Biochemist: Which surface does this 88-residue minibinder cover on its target, the sigma factor PP2C-like phosphatase from Eubacteriales?

The target sequence is MKGKHLTLLIGPAKYQEDDQRMVSMFLAEPGKKIICGSTTATMVSRFLPGGELPTPTNVPGLILVTDGTMTLRLVLDLLQGFIMDDLPHRTDAKALVSSLLEANSISFLIGMAVNKSQRSLSLPAKPVVKSRLVRELADLLQDKGKQVMVEYF

The starting binder is SRYLREAERRRAKVLDAIKVLKRLIALLVGDPELRRRLMRLADSFERDFAGASPEEQDRVIARAFREDLRIMEEQGDGPPSIIVIFGD

Structural biologist: It covers a largely nonpolar patch formed by the target's K32–C36 strand, the helix carrying A41, S45 and L48, and the loop from P60 to M70, with T91 nearby. The binder lays its first and third helices against this patch and pairs a short C-terminal strand with the target's backbone. All the structures and binding outcomes here are computer predictions, not measurements.

Biochemist: Each round mutates the best design so far, the parent. What does A62E do?

Structural biologist: A62, in the binder's third helix, only grazes target T91. Predicted affinity increases, and this variant becomes the parent. The glutamate hydrogen bonds to T91, which alanine's methyl group cannot do, and that probably explains the gain. Elsewhere, binder F86 picks up target A41, while binder F65 leaves target A95.

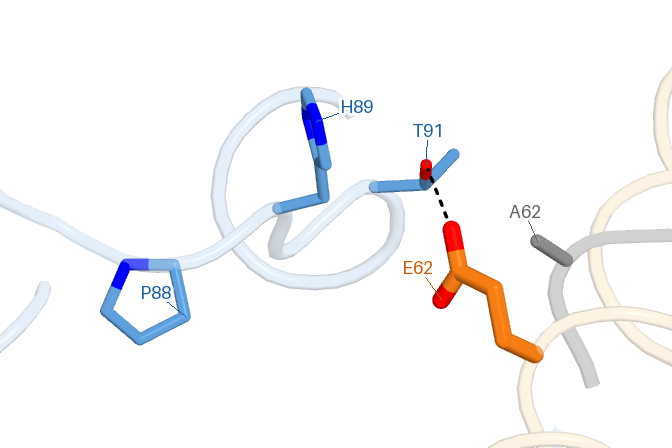
A62E beside target P88, H89 and T91, with the old side chain gray, the new one orange and target residues blue. The close-ups each come from a single predicted structure, whose polar contacts are dashed; some don't hold up in repeat predictions, and the text doesn't count them.

Biochemist: What about D68E+L69F, in the same helix?

Structural biologist: D68 rests on target L62 and hydrogen bonds to the backbone of L64, while binder L69 touches target T91. The pair scores far below the parent, with no reliable placement on the target. The longer acid may miss the backbone, or the ring may crowd T91.

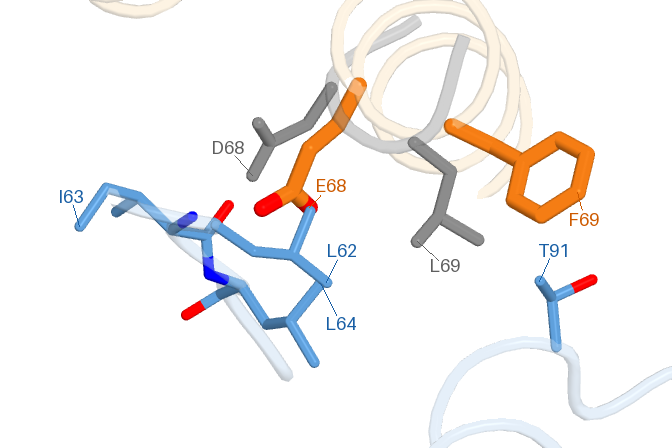
D68E+L69F overlaid on the parent's pose, near target L62, L64 and T91.

Biochemist: And L27D+L34K?

Structural biologist: Binder L27, in the first helix, lies against target L48 and P49; L34, in the binder's second helix, has no consistent partner. Predicted affinity decreases sharply, and the binding geometry becomes uncertain. Charges replacing leucines could disturb either the nonpolar contact or the binder's own fold.

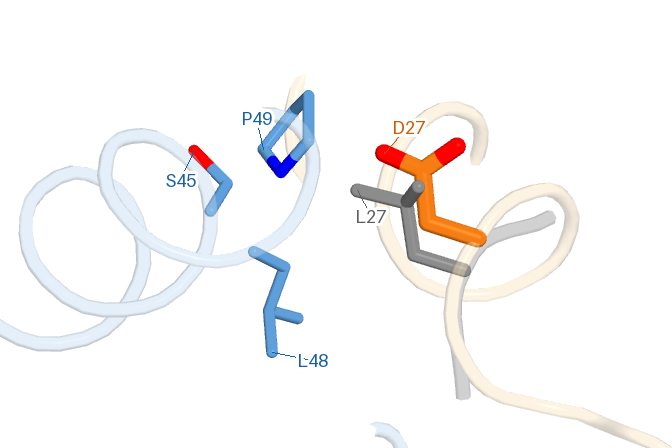
L27D overlaid on the parent's pose, near target S45, L48 and P49.

Biochemist: How does L24F fare?

Structural biologist: L24 reaches from the first helix to target A41 and S45. Phenylalanine scores far below it and yields no trustworthy complex. Both side chains are hydrophobic, so I suspect shape: a rigid ring may not fit between these helices.

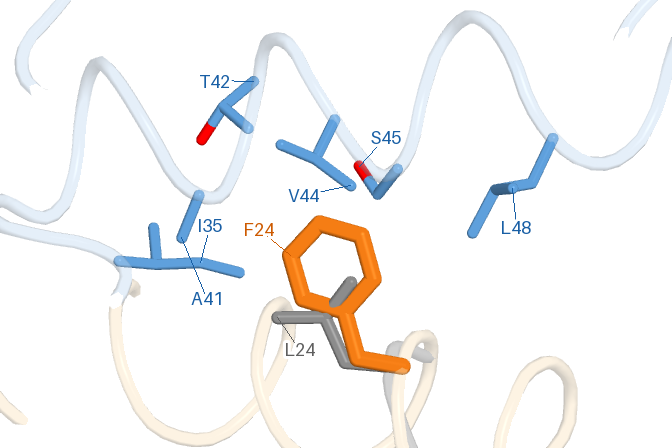
L24F overlaid on the parent's pose, among target A41, V44, S45 and L48.

Biochemist: What happens with L27G+G30Q+P79A?

Structural biologist: Binder L27 meets target L48 and P49. In the binder's loops, G30 skims target N58 and V59, and P79 rests on target P60. Predicted affinity increases, so all three mutations join A62E in the parent.

G27 just brushes L48, Q30 lightly touches target T55, P56 and V59, and A79 has no regular partner. Binder F65 regains target A95 and binder I82 engages target K32 and K33, though other contacts disappear. These changes don't clearly explain the gain or single out one mutation.

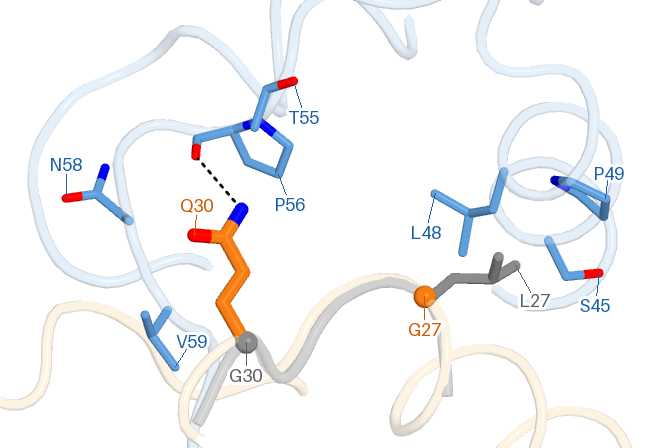
L27G+G30Q with target L48, P49, T55, P56 and V59.

Biochemist: On that parent, what does R59Q+F86V do?

Structural biologist: R59, in the third helix, grazes target H89, and F86, in the binder's tail, grazes target T66 and D67. Predicted affinity is essentially unchanged, and the parent stays. Q59 makes no lasting contact, while V86 sits against target S38, V65 and T66, with a backbone hydrogen bond to T66. The added contacts bring no net benefit, but the ring seems dispensable.

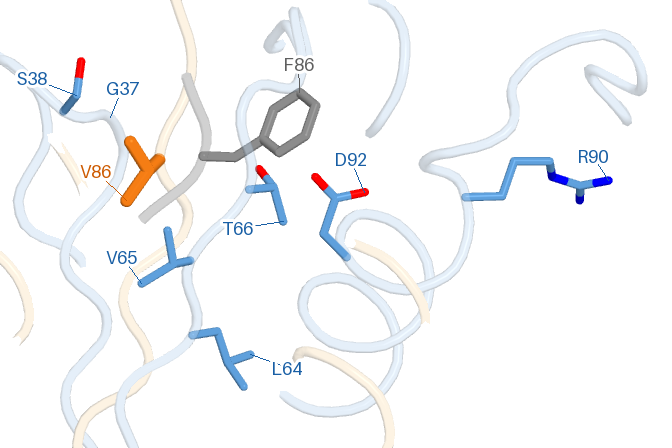
F86V with target S38, V65 and T66.

Biochemist: And I82D+I85V+F86S?

Structural biologist: In the binder's strand, I82 touches target K32 and pairs with the backbone of K33 and I34. Just beyond, I85 has both packing and backbone pairing with target V65, and F86 skims target T66 and D67. This variant scores far below the parent and has no dependable pose. Losing nonpolar surface while adding a charge may unseat the segment.

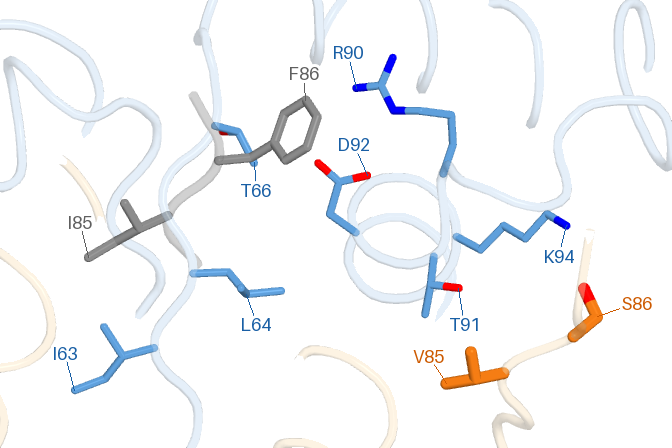
I85V+F86S overlaid on the parent's pose, near target I63, L64 and T66.

Biochemist: What comes of V20H+I85Y?

Structural biologist: V20, in the first helix, covers target A41, and binder I85 lies along target V65. There is a large decrease in predicted affinity, and the new contacts can't be assigned. Both replacements are bigger and more polar, so either might fit poorly against those small nonpolar partners.

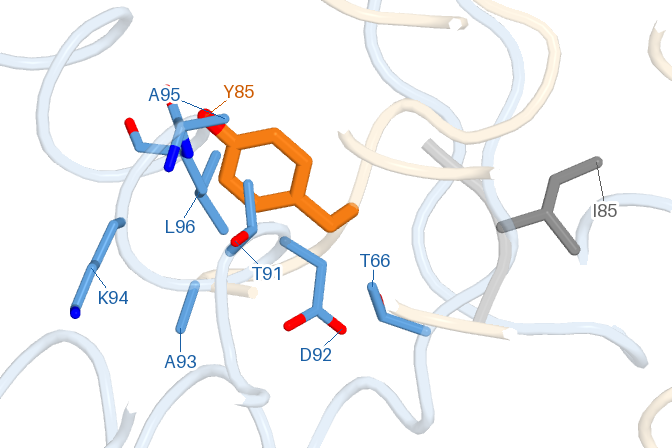
I85Y overlaid on the parent's pose, near target T66, D92, A95 and L96.

Biochemist: What about I83F+I85Y?

Structural biologist: The strand's I83 nestles against target I35 and I63 and pairs with the backbone of I63 and L64; binder I85 again starts on target V65. The result falls far below the parent, without a convincing complex. Two rings may overcrowd the site. Tyrosine is common to this round and the previous one, but neither isolates it.

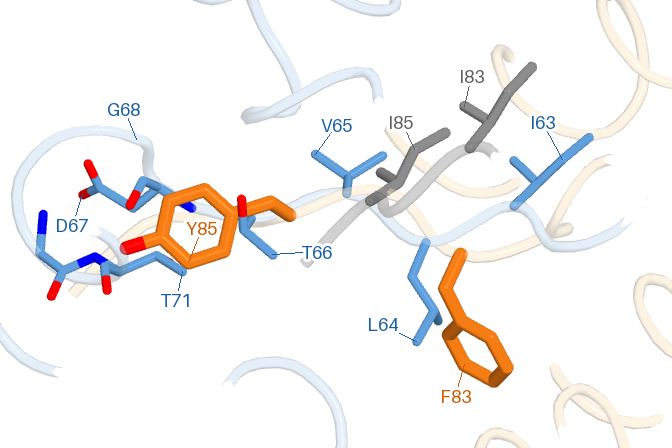
I83F+I85Y overlaid on the parent's pose, near target I63, L64, V65 and M70.

Biochemist: How does V84I compare?

Structural biologist: V84, also in the strand, touches target I34 and T66 and pairs with the backbone of L64. Isoleucine scores about level and isn't carried forward. It keeps I34, while its backbone bonds to target I35 instead. There appears to be room for an extra carbon, but no reward.

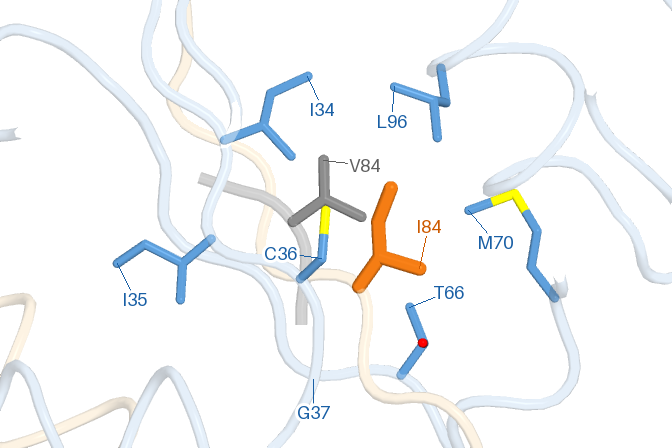
V84I with target I34, I35 and T66.

Biochemist: And P80I+I82V+D88S?

Structural biologist: P80, just before the strand, brushes target G31, K32 and K33. Binder I82 runs along target K32 to I34, and the terminal D88 has no settled contact. Predicted affinity holds about steady, so the parent is kept.

I80 lies against target K33, V59 and G61, and V82 against target I35 and I63; both pair with the backbone of target L62. S88 grazes target T69. Binder residues 83 to 85 each give up some packing, so gains and losses may cancel.

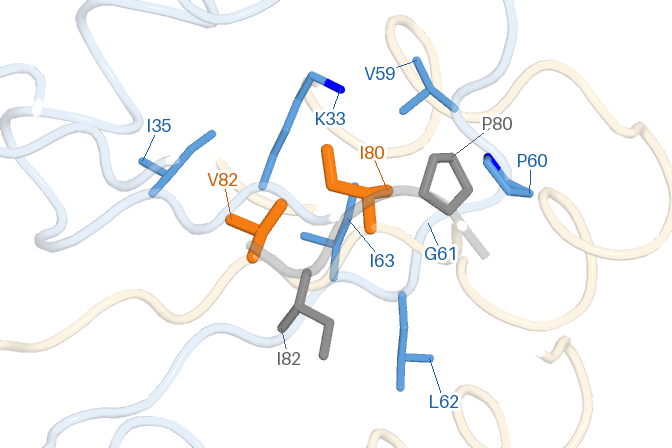
P80I+I82V with the old binder overlaid on the new pose, near target K33, I35, L62 and I63.

Biochemist: What does D68M+V84W do?

Structural biologist: In this parent, D68 touches target L62 and hydrogen bonds to the backbone of I63, while binder V84 contacts target I34, L64 and T66. Predicted affinity decreases steeply, leaving no credible pose. Methionine is a poor substitute for a carboxylate in a hydrogen bond, and tryptophan may be too bulky; either could be responsible.

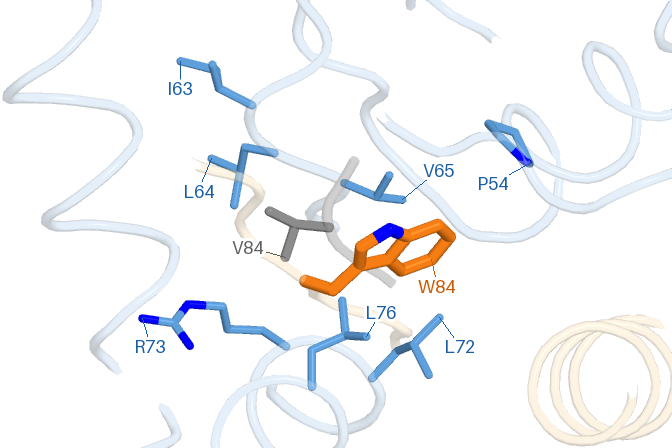
V84W with target I63, L64 and V65.

Biochemist: Back in the first helix, what about L28Q?

Structural biologist: L28 leans on target L48. Glutamine scores far below the parent, and the binder's position becomes unclear. A polar amide is costly to bury against leucine, so this site probably needs a hydrophobic side chain.

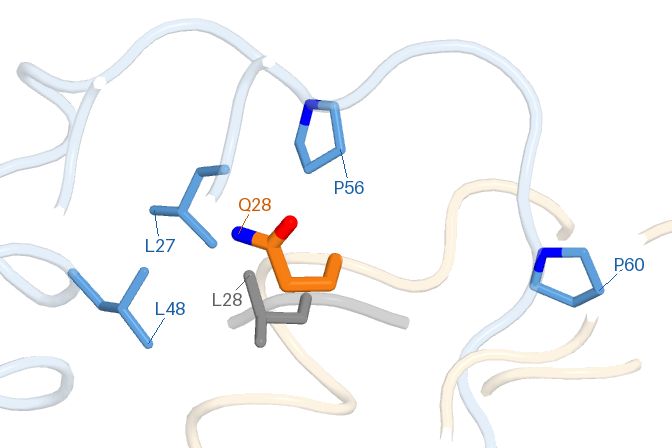
L28Q with the target's L27, L48, P56 and P60.

Biochemist: How does E62N+I83V turn out?

Structural biologist: E62 both touches and hydrogen bonds to target T91, and binder I83 sits on target I35 and I63. Predicted affinity decreases, so neither mutation is kept. N62 retains the hydrogen bond but not the packing. V83 now touches target I34 and L62, and its backbone pairing moves from target I63 and L64 to K33 and I35. The shorter side chains may fill their sites less well.

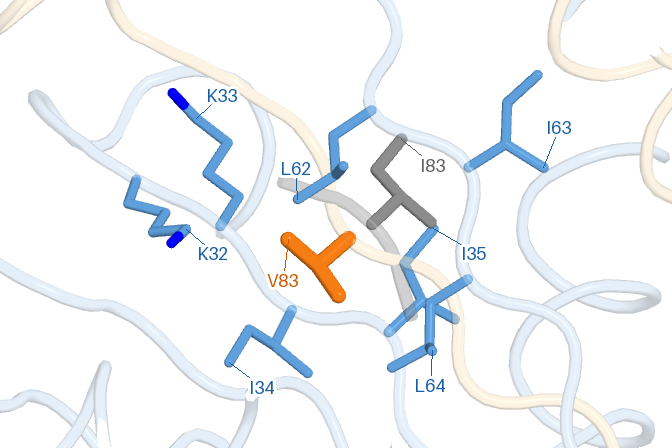
I83V with target K33, I34, I35, L62 and I63.

Biochemist: And D68V on its own?

Structural biologist: D68 has its contact with target L62 and its bond to the backbone of I63. Valine scores far below the parent, with no well-defined complex. It cannot accept that hydrogen bond, which is the likely problem. The glutamate and methionine variants, though each carried another mutation, also fit a need for aspartate's particular reach and chemistry.

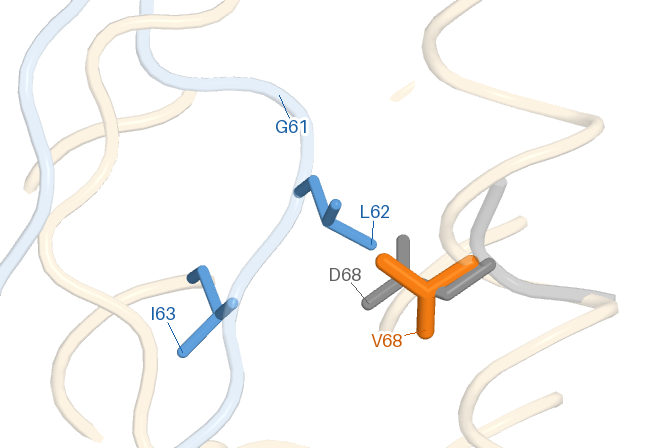
D68V overlaid on the parent's pose, near target G61, L62 and I63.

Biochemist: What happens with L24K+S81A+V84A?

Structural biologist: L24 is surrounded by target A41, V44, S45 and I63. In the strand, S81 touches target K33 and pairs with the backbone of G61, while V84 meets target I34, L64 and T66. Predicted affinity decreases greatly, and no reliable arrangement emerges. Burying lysine's charge is a plausible cause, though trimming the strand's side chains could contribute.

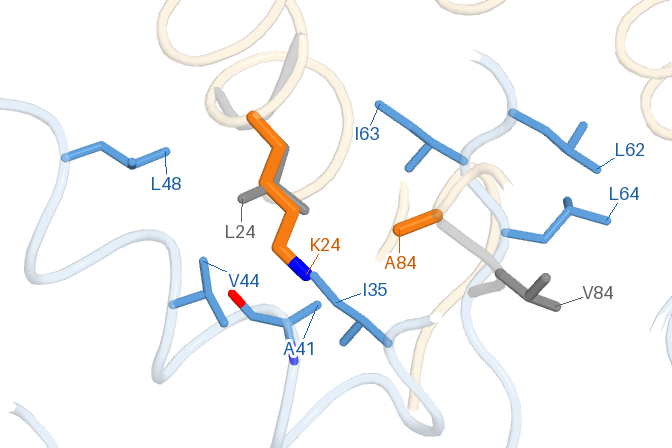
L24K+V84A overlaid on the parent's pose, near target I35, A41, V44 and I63.

Biochemist: What about A17D+S81Y?

Structural biologist: A17, in the first helix, skims target S38 and V65, and binder S81 starts against target K33 and G61. This pair scores above the parent and replaces it. D17 touches the target only lightly, but Y81 spreads over target K33, P60 and I63 and pairs with the backbone of L62. Binder K13 also gains a hydrogen bond to target S38. The ring's broader packing may explain the increase, although D17 could help by positioning K13.

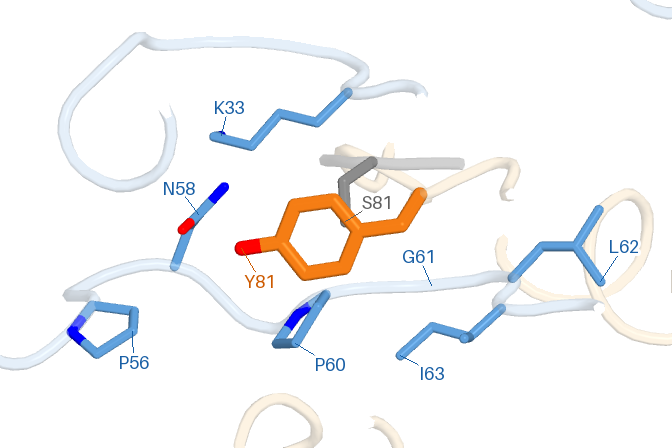
S81Y with target K33, P60, L62 and I63.

Biochemist: Which design ranks highest overall?

Structural biologist: The one carrying A17D+L27G+G30Q+A62E+P79A+S81Y. It scores far above the start, and its interface is predicted with confidence.

Its sequence is SRYLREAERRRAKVLDDIKVLKRLIAGLVQDPELRRRLMRLADSFERDFAGASPEEQDRVIERAFREDLRIMEEQGDGAPYIIVIFGD

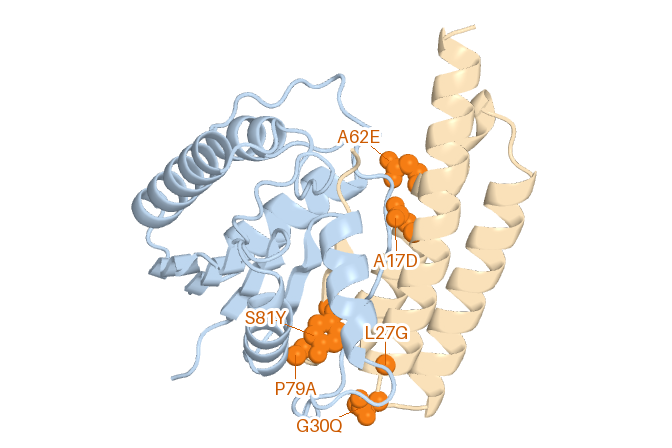
The whole final complex, with the target pale blue, the binder pale orange and side chains that differ from the start as orange spheres.

Biochemist: So what does this target want from a binder?

Structural biologist: The predictions favor an aliphatic face on the first helix: V20, L21, L24 and L28 against target A41, V44, L48 and I63 to V65. Beside it, binder R10 forms a salt bridge with target D67, and K13 bonds to target S38. On the third helix, they favor glutamate at 62 for target T91 and aspartate at 68 for the target loop's backbone, with binder F65 packing between them.

Along the strand and tail, the preferred design has tyrosine at 81, introduced together with D17, followed by branched hydrophobic residues at 82 to 85. Their exact backbone partners are less certain, since they shift between predictions. Binder positions 59, 80, 86 and 88 tolerate the substitutions tried, and 27 can do without its leucine.

The clearest things to avoid, judging from single mutations, are an aromatic ring at 24, a polar side chain at 28 and losing the aspartate at 68. Combined mutations also argue, less firmly, against charges in the nonpolar contacts and large rings at 83 to 85.